Recognition of a BrnT family toxin by a designed antibody Fv

The antibody covers a face of a Sphaerochaeta BrnT family toxin where several strands present a patch of largely nonpolar side chains, bordered by helices rich in charged residues.

Target: MYTWDPEKSKKNKKKHGFSFEDIADVFDDPNLLDWADWEHSTLEETRYQCIGRHGIYLVIMIAYTDRNGVIRIISAREASPREKKAYYEYEEKRR

Starting antibody: VH: EVQLVESGAEVVKPGASVKMSCKASGYTLTNDPMHWIKQTPGQGLEWIGAIDMVFDDKSYTQKFKVKATLTSDKSSSTAYMQLSSLTSEDSAVYFCAREDFEDPYLLIYWGQGTSVTVSS VL: DIVMTQSPASLTVSLGQRATISCRASKSLIYKGENYLHWYQQRPGQPPKLLIYLASNLESGVPARFNGSGSGTDFTLNIHPVEEEDAATYYCQHMDDDSGTFGSGTKLEIK

Folding the sequences together gives this model.
Amino acid sequence: MYTWDPEKSKKNKKKHGFSFEDIADVFDDPNLLDWADWEHSTLEETRYQCIGRHGIYLVIMIAYTDRNGVIRIISAREASPREKKAYYEYEEKRR
Amino acid sequence: EVQLVESGAEVVKPGASVKMSCKASGYTLTNDPMHWIKQTPGQGLEWIGAIDMVFDDKSYTQKFKVKATLTSDKSSSTAYMQLSSLTSEDSAVYFCAREDFEDPYLLIYWGQGTSVTVSS
Amino acid sequence: DIVMTQSPASLTVSLGQRATISCRASKSLIYKGENYLHWYQQRPGQPPKLLIYLASNLESGVPARFNGSGSGTDFTLNIHPVEEEDAATYYCQHMDDDSGTFGSGTKLEIK
Repeated sequence: MYTWDPEKSKKNKKKHGFSFEDIADVFDDPNLLDWADWEHSTLEETRYQCIGRHGIYLVIMIAYTDRNGVIRIISAREASPREKKAYYEYEEKRR
Repeated sequence: EVQLVESGAEVVKPGASVKMSCKASGYTLTNDPMHWIKQTPGQGLEWIGAIDMVFDDKSYTQKFKVKATLTSDKSSSTAYMQLSSLTSEDSAVYFCAREDFEDPYLLIYWGQGTSVTVSS
Repeated sequence: DIVMTQSPASLTVSLGQRATISCRASKSLIYKGENYLHWYQQRPGQPPKLLIYLASNLESGVPARFNGSGSGTDFTLNIHPVEEEDAATYYCQHMDDDSGTFGSGTKLEIK
């Protein structure tokens, strides 16, 4: 299940070109890479980042939290060229 | 907010090595790349390289590929730079700087600098 | 190799006047429609601070008297009106996947 602040989703669309609704399917990418961000985590809420595909052409970076299986999206953007290259290399290794 | 705290000043002899550290605290993403910049009087700012802790990638300016070695410790949010075979040309202030998740390739957070003096 | 040339190397400006700093790149800094050129301020004894990103965008907390402009190979930082706290060295910078390049720097003094 996904949730987010509607105002943050609107700001994300203005800044990065898509709302959180537009890219929530990234979490269904079978090649999704994710990791914990302990510096931004609290005792009650662990922060994560991931990189994955949205459709054929887009690779998306997402900052999110997970609280009892509910994913809360904080920010999302298209992956940088550096990040895309790393994701594609990972995909190739899994072939 | 985000703070980068660098290790203290070093006075070293020619030919030695030095290892400095940069620790991130506050609201930073541990996986944002950490960059290193050299500043000398008269030459200004020189980018040394960067380390990406998520993908274990390192980038160096060609000039620094042999001189500098970048490493990191994700569990402590600490990046390290080792300089080898020191000469007087390596006397400088060395800054660490870090990107933010929202804006890749922008050096938003900066440490206070580590002064290295190579005395002959 | 990208060469970043700033001019002037130093300038002295009276309080309240305009300071104009130029940065010239040896090749176009445009990538996918954006100018990958940033401006930093470094006050004496302090680390650099990001002022302007992607040629013309003010970083959060930067006063509106700072203005970045230009495209391709030629870029300008304007400060108007100049205040005492603006005494610093200013650097342009280009960064991409393989490198970061700083300009030679421009020292601004207030008279």

Numbering runs sequentially along each chain and follows no antibody scheme. All structures and outcomes here are computed, and none has been confirmed by experiment.

At the outset, heavy-chain CDR-H3 lies over the strands and reaches the target's Lys15, His16 and Arg82, while CDR-H1 and CDR-H2 meet its Trp35. Each variant is compared with the parent sequence, the best design up to that point.

Heavy-chain E99A together with E102I makes predicted binding far weaker. In the parent, Glu99 forms a salt bridge with the target's Arg82, and Glu102 pairs with its Lys15 and hydrogen-bonds to His16 and Ser75. Nonpolar side chains can do none of this, a plausible reason why the variant finds no reliable placement, though the two effects cannot be separated.

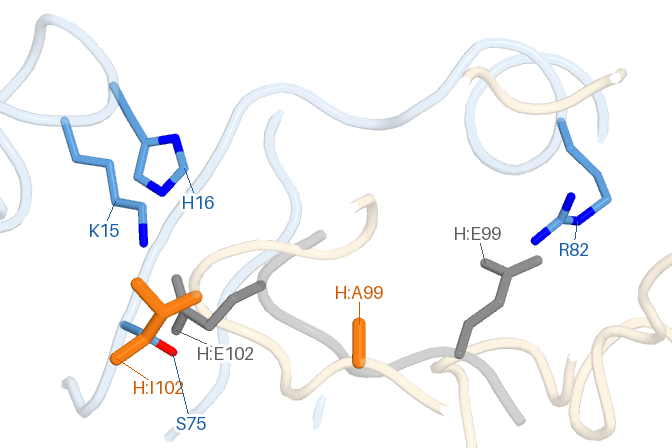
Heavy-chain E99A and E102I near Lys15, His16, Ser75 and Arg82, with old side chains in gray, new ones in orange and target residues in blue. Throughout, dashed lines are the polar contacts of just the one model drawn; the description keeps to bonds found in a majority of the models.

The heavy-chain pair N31H and P104F is predicted to destabilize the complex greatly. Asn31 of CDR-H1 rests on the target's Trp35, and Pro104 of CDR-H3 on its Arg77 and Ser80. Both substitutions add bulk, and losing proline may loosen the loop, but the modelled arrangement is too uncertain to show new contacts.

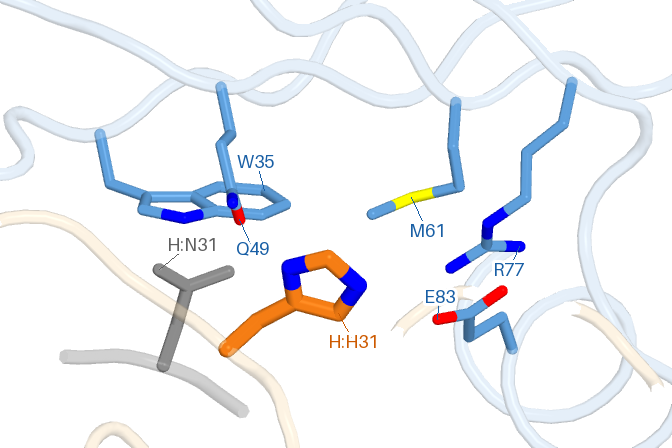
Heavy-chain N31H, overlaid on the parent's pose, near target Trp35, Gln49 and Glu83.

With heavy-chain F55L in CDR-H2, predicted binding is essentially unchanged. Phenylalanine touches the target's Leu33 and Ala86, whereas leucine touches Glu83 and Ala86. A smaller hydrophobic group apparently serves as well as the ring, and the parent is retained.

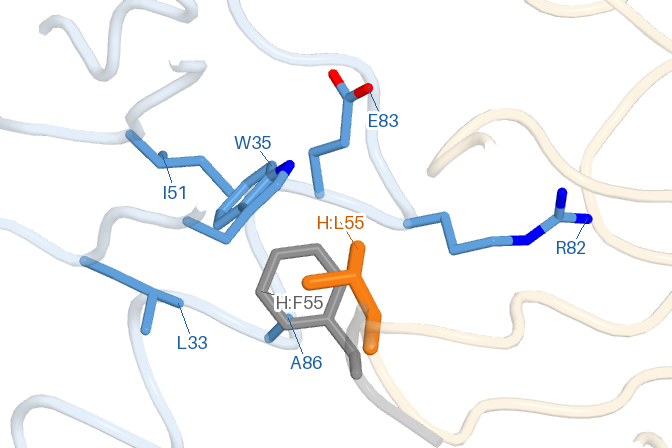
Heavy-chain F55L near target Leu33, Glu83 and Ala86.

Heavy-chain Y105W in CDR-H3 gives stronger predicted binding. Tyrosine lies along the target's Ser80, Pro81 and Arg82 and hydrogen-bonds to the Arg82 backbone; tryptophan rests only on Pro81. Meanwhile heavy-chain Asp57 comes against Arg82, and light-chain Asp97 takes up a hydrogen bond to its backbone. The benefit may therefore lie in how the neighbors settle around this arginine. This variant becomes the parent.

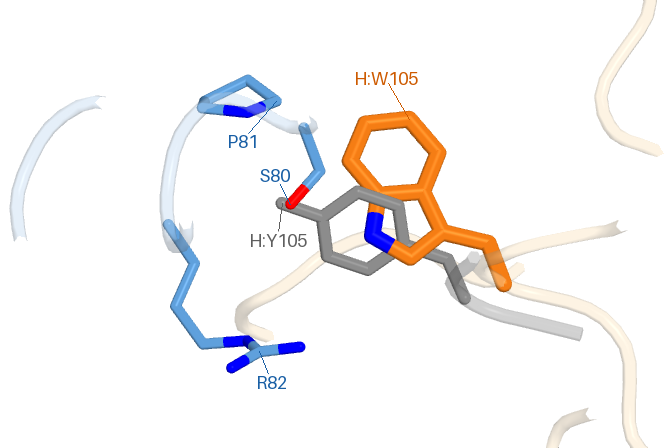
Heavy-chain Y105W beside target Ser80, Pro81 and Arg82.

Combining heavy-chain D52E and F101Y is predicted to destabilize the complex severely. Asp52 of CDR-H2 forms a salt bridge with the target's Arg82. Phe101 of CDR-H3 nestles among its Gln49, Met61, Ile62, Ala63, Ser75 and Arg77, with a backbone hydrogen bond to Arg77. No dependable pose emerges. A hydroxyl could be hard to bury in that pocket, although the longer acid may also contribute.

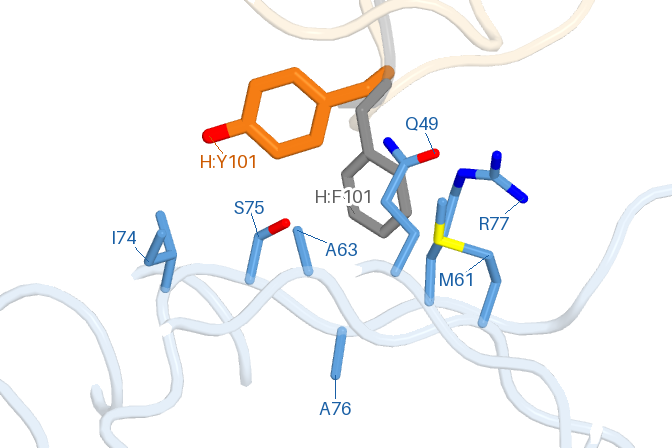
Heavy-chain F101Y among target Gln49, Met61, Ala63, Ser75 and Arg77.

For heavy-chain V54Y with light-chain Y31K, predicted binding is much weaker. Val54 sits against the target's Trp35, and light-chain Tyr31 against its Pro81. One compact nonpolar contact is enlarged and the other is traded for a charge; either could explain why the antibody no longer has a well-defined position.

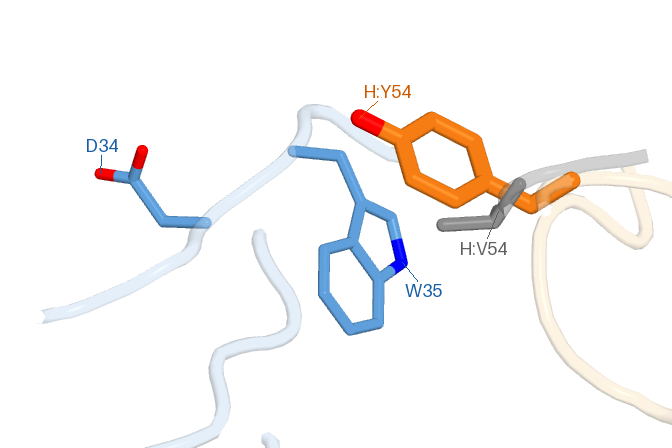
Heavy-chain V54Y beside target Asp34 and Trp35.

Heavy-chain D52E with light-chain K32E weakens predicted binding. Glu52 fails to keep the salt bridge to the target's Arg82. In CDR-L1, Lys32 pairs with the target's Glu78, although it also lies near Lys84; glutamate turns that pairing into a meeting of like charges. The antibody shifts, and the lost ion pairs are a likely cause.

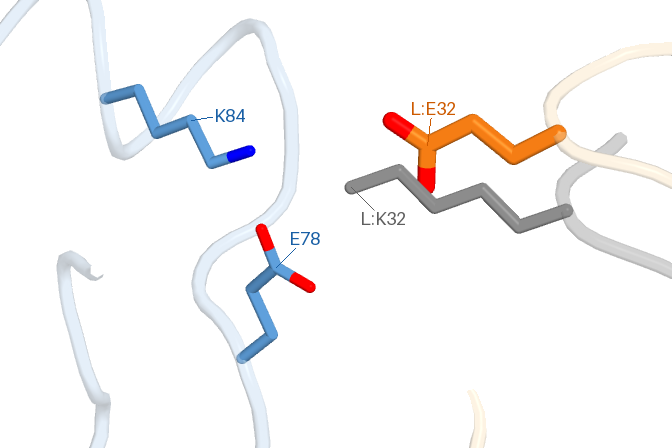
Light-chain K32E near target Glu78 and Lys84.

Heavy-chain N31F and light-chain D97N together are predicted to destabilize the complex markedly. Phe31 keeps asparagine's contact with the target's Trp35 and adds Ala36. In CDR-L3, neutral Asn97 touches Pro81 and Arg82 but lacks the aspartate's salt bridge and hydrogen bond to Arg82. Heavy-chain Arg98 also loses its pairing with the target's Glu39. The added packing seems a poor exchange for these polar contacts.

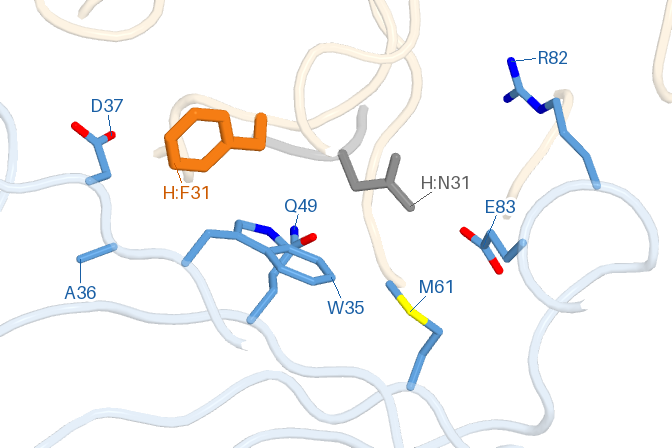
Heavy-chain N31F near target Trp35, Ala36 and Gln49.

Heavy-chain D52T with E102S leaves predicted binding about the same. Thr52 gives up the salt bridge to the target's Arg82. Ser102 keeps the hydrogen bond to Ser75 but drops Lys15 and His16, while heavy-chain Asp32 gains a hydrogen bond to Gln49. Neither salt bridge appears indispensable, but the parent stays.

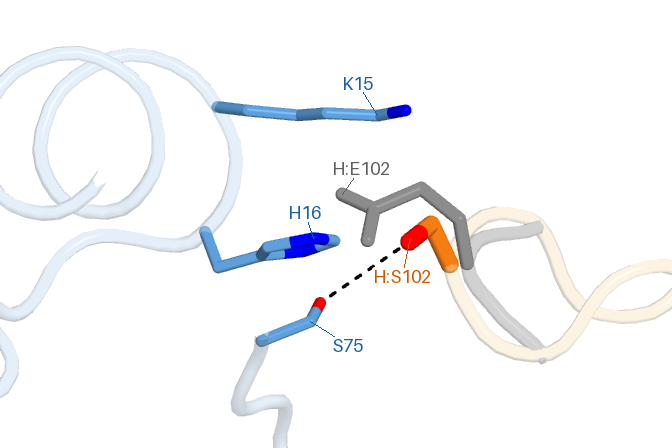
Heavy-chain E102S near target Lys15, His16 and Ser75.

The heavy-chain substitutions F55L and E99S are jointly predicted to stabilize the complex. Leu55 keeps this parent's contacts with the target's Trp35, Glu83 and Ala86, losing Leu33. At position 99, neither glutamate nor serine now makes a lasting target contact. The gains appear in CDR-H1: Leu29 forms a main-chain hydrogen bond with the backbone of the target's Trp38, and Thr30 hydrogen-bonds to Asp37 and Gln49. Heavy-chain Trp105 and light-chain Tyr31 leave Pro81. F55L alone was neutral in an earlier parent, so Ser99 or the combination may let CDR-H1 seat better. Both are carried forward.

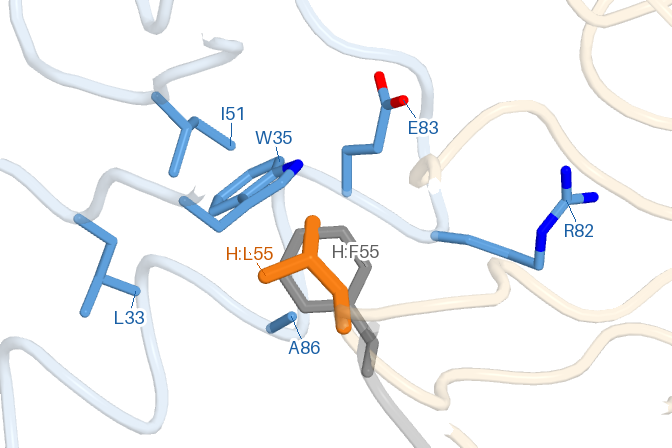
Heavy-chain F55L near target Leu33, Trp35, Glu83 and Ala86.

Predicted binding is far weaker with heavy-chain N31F and E102D. Phe31 spreads over the target's Leu33, Trp35, Ile51 and Met61, but the backbone hydrogen bond from position 31 to Gln49 disappears, as do the bonds from Leu29 to Trp38 and Thr30 to Asp37. Asp102 retains only the target's Ser75. Contacts thus suffer in both loops, leaving the responsibility unclear.

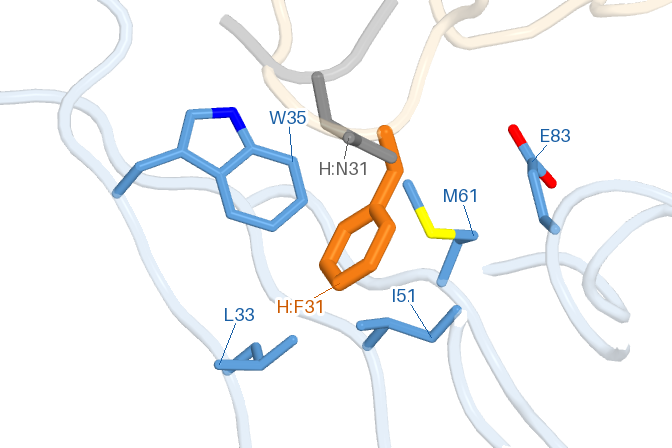
Heavy-chain N31F, with the parent overlaid on the new pose, near target Leu33, Trp35, Ile51 and Met61.

On its own, heavy-chain N31F is predicted to destabilize the complex greatly. The ring reaches the target's Trp35, Ile51, Met61, Glu83 and Ala86, yet the antibody moves and the same CDR-H1 hydrogen bonds break. This substitution is therefore sufficient for a large loss, probably because accommodating the ring displaces the loop.

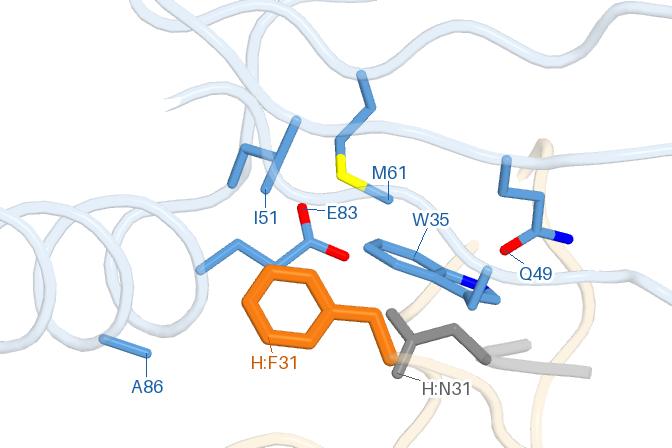
Heavy-chain N31F among target Trp35, Ile51, Met61, Glu83 and Ala86.

Pairing heavy-chain N31F with D32Q makes predicted binding much weaker. Phe31 lies on the target's Trp35, Met61 and Glu83. Gln32 removes a negative charge near the target's Glu39 but switches its hydrogen bond from Gln49 to Glu83. The Leu29 bond to Trp38 and the Thr30 bond to Asp37 are again lost, so easing the repulsion evidently does not compensate.

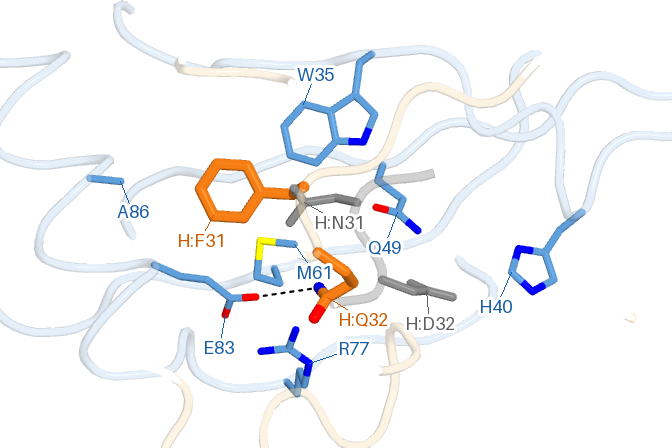
Heavy-chain N31F and D32Q near target Trp35, Gln49, Met61 and Glu83.

With heavy-chain E102D and light-chain E34N, predicted binding is stronger. The shorter Asp102 keeps its hydrogen bond to the target's Ser75 and lets go of Lys15 and His16. Light-chain position 34 has no persistent target contact before or after. The contacts do not explain the gain, and neither substitution can be credited alone. Both enter the parent sequence.

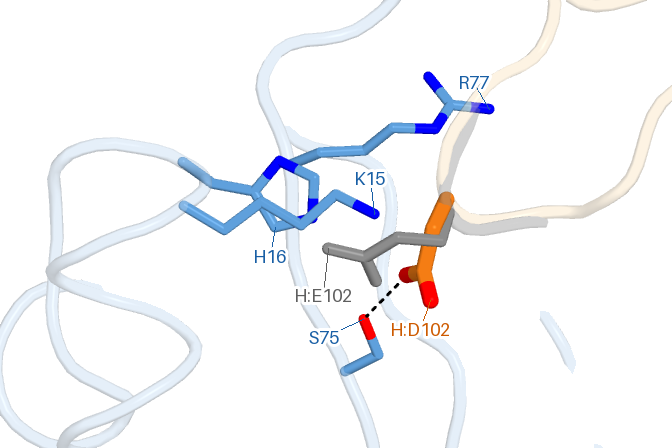
Heavy-chain E102D near target Lys15, His16, Ser75 and Arg77.

In this parent, heavy-chain N31F with D32Q is predicted to destabilize the complex. Asn31 hydrogen-bonds to the target's Glu83 and, through its backbone, to Gln49; Phe31 offers only packing against Trp35, Ala36, Asp37 and Gln49. Gln32 merely grazes Gln49 and Arg77. The pose changes, and heavy-chain Leu29 loses its backbone bonds to Trp38 and Glu39, again suggesting a displaced loop.

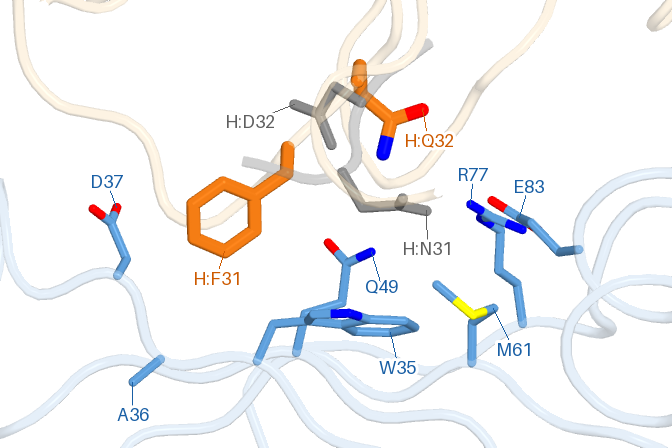
Heavy-chain N31F and D32Q near target Trp35, Ala36, Asp37, Gln49 and Arg77.

Heavy-chain N31F with light-chain G100S gives weaker predicted binding. Phe31 meets the target's Trp35, Gln49 and Met61 without asparagine's hydrogen bonds, while light-chain position 100 makes no steady contact as either residue. The antibody shifts and heavy-chain Leu29 again loses its backbone bonds, making the phenylalanine the likelier cause.

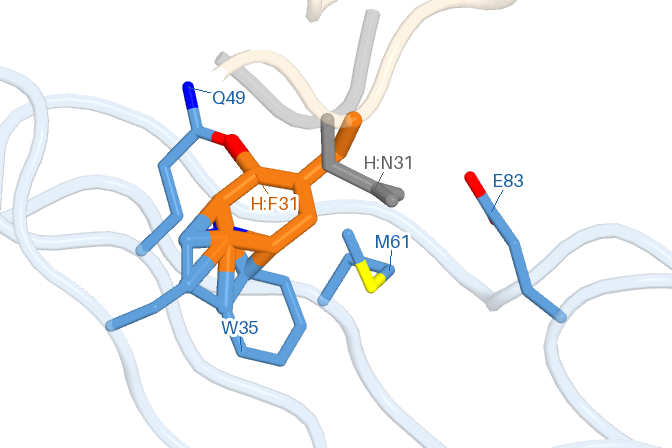
Heavy-chain N31F near target Trp35, Gln49, Met61 and Glu83.

Heavy-chain L55I together with F101K is predicted to destabilize the complex severely. Isoleucine alters the branching of a side chain lying on the target's Trp35, Glu83 and Ala86. Lysine would put a positive charge into the largely nonpolar pocket that Phe101 fills, beside the target's Arg77. This seems the more disruptive change, but the variant has no trustworthy pose to confirm it.

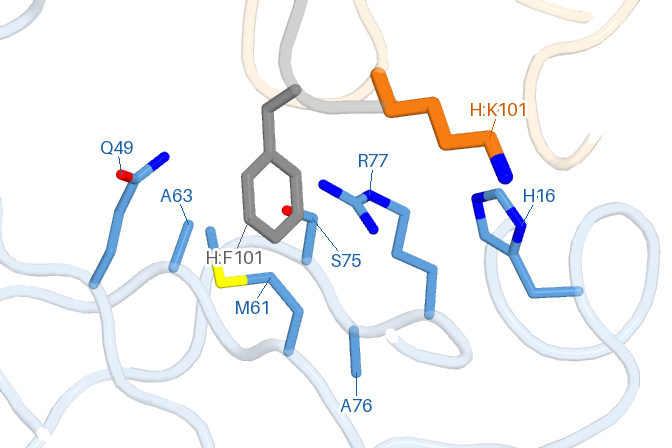
Heavy-chain F101K near target Met61, Ala63, Ser75 and Arg77.

The best design carries heavy-chain F55L, E99S, E102D and Y105W with light-chain E34N. Its predicted binding is far stronger than that of the starting antibody, and its interface is modelled with confidence.

Final antibody: VH: EVQLVESGAEVVKPGASVKMSCKASGYTLTNDPMHWIKQTPGQGLEWIGAIDMVLDDKSYTQKFKVKATLTSDKSSSTAYMQLSSLTSEDSAVYFCARSDFDDPWLLIYWGQGTSVTVSS VL: DIVMTQSPASLTVSLGQRATISCRASKSLIYKGNNYLHWYQQRPGQPPKLLIYLASNLESGVPARFNGSGSGTDFTLNIHPVEEEDAATYYCQHMDDDSGTFGSGTKLEIK

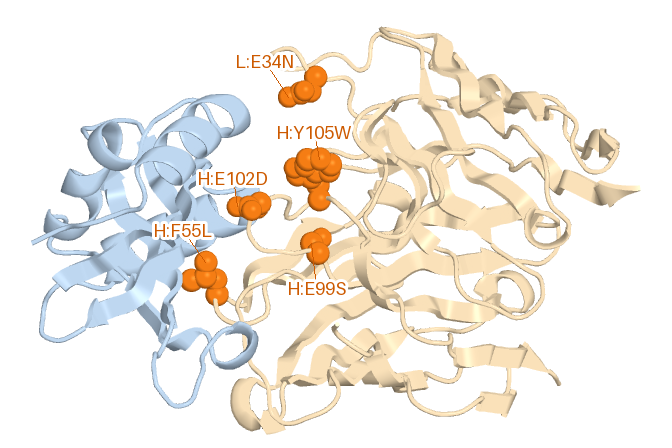
The final complex, with the target in pale blue, the antibody in pale orange and side chains that differ from the start as orange spheres.

For this target, the predictions favor phenylalanine at heavy-chain 101, filling the pocket around the target's Met61, Ile62 and Ala63. They also favor a closely seated CDR-H1: the Leu29 backbone bonded to the target's Trp38 and Glu39, Thr30 bonded to Asp37 and Gln49, and a small polar Asn31 beside Trp35. Modest hydrophobic residues, heavy-chain Val54 and Leu55, cover Trp35 as well.

At the rim, short polar side chains suit heavy-chain 102, where serine and aspartate both reach the target's Ser75. Heavy-chain Asp103, Asp52 and Arg98 and light-chain Lys32 complement the target's Lys15, Arg82, Glu39 and Glu78, respectively, although the Asp52 pairing appears dispensable. Heavy-chain Trp105 is favored over tyrosine despite having no lasting contact in the final model.

The clearest thing to avoid is phenylalanine at heavy-chain 31, whose extra packing comes with lost polar contacts and weaker predicted binding. Tyrosine or lysine at heavy-chain 101, bulky rings at heavy-chain 54 or 104, glutamate at heavy-chain 52 and charge reversal at light-chain 32 also look unfavorable, though each is seen only alongside another substitution.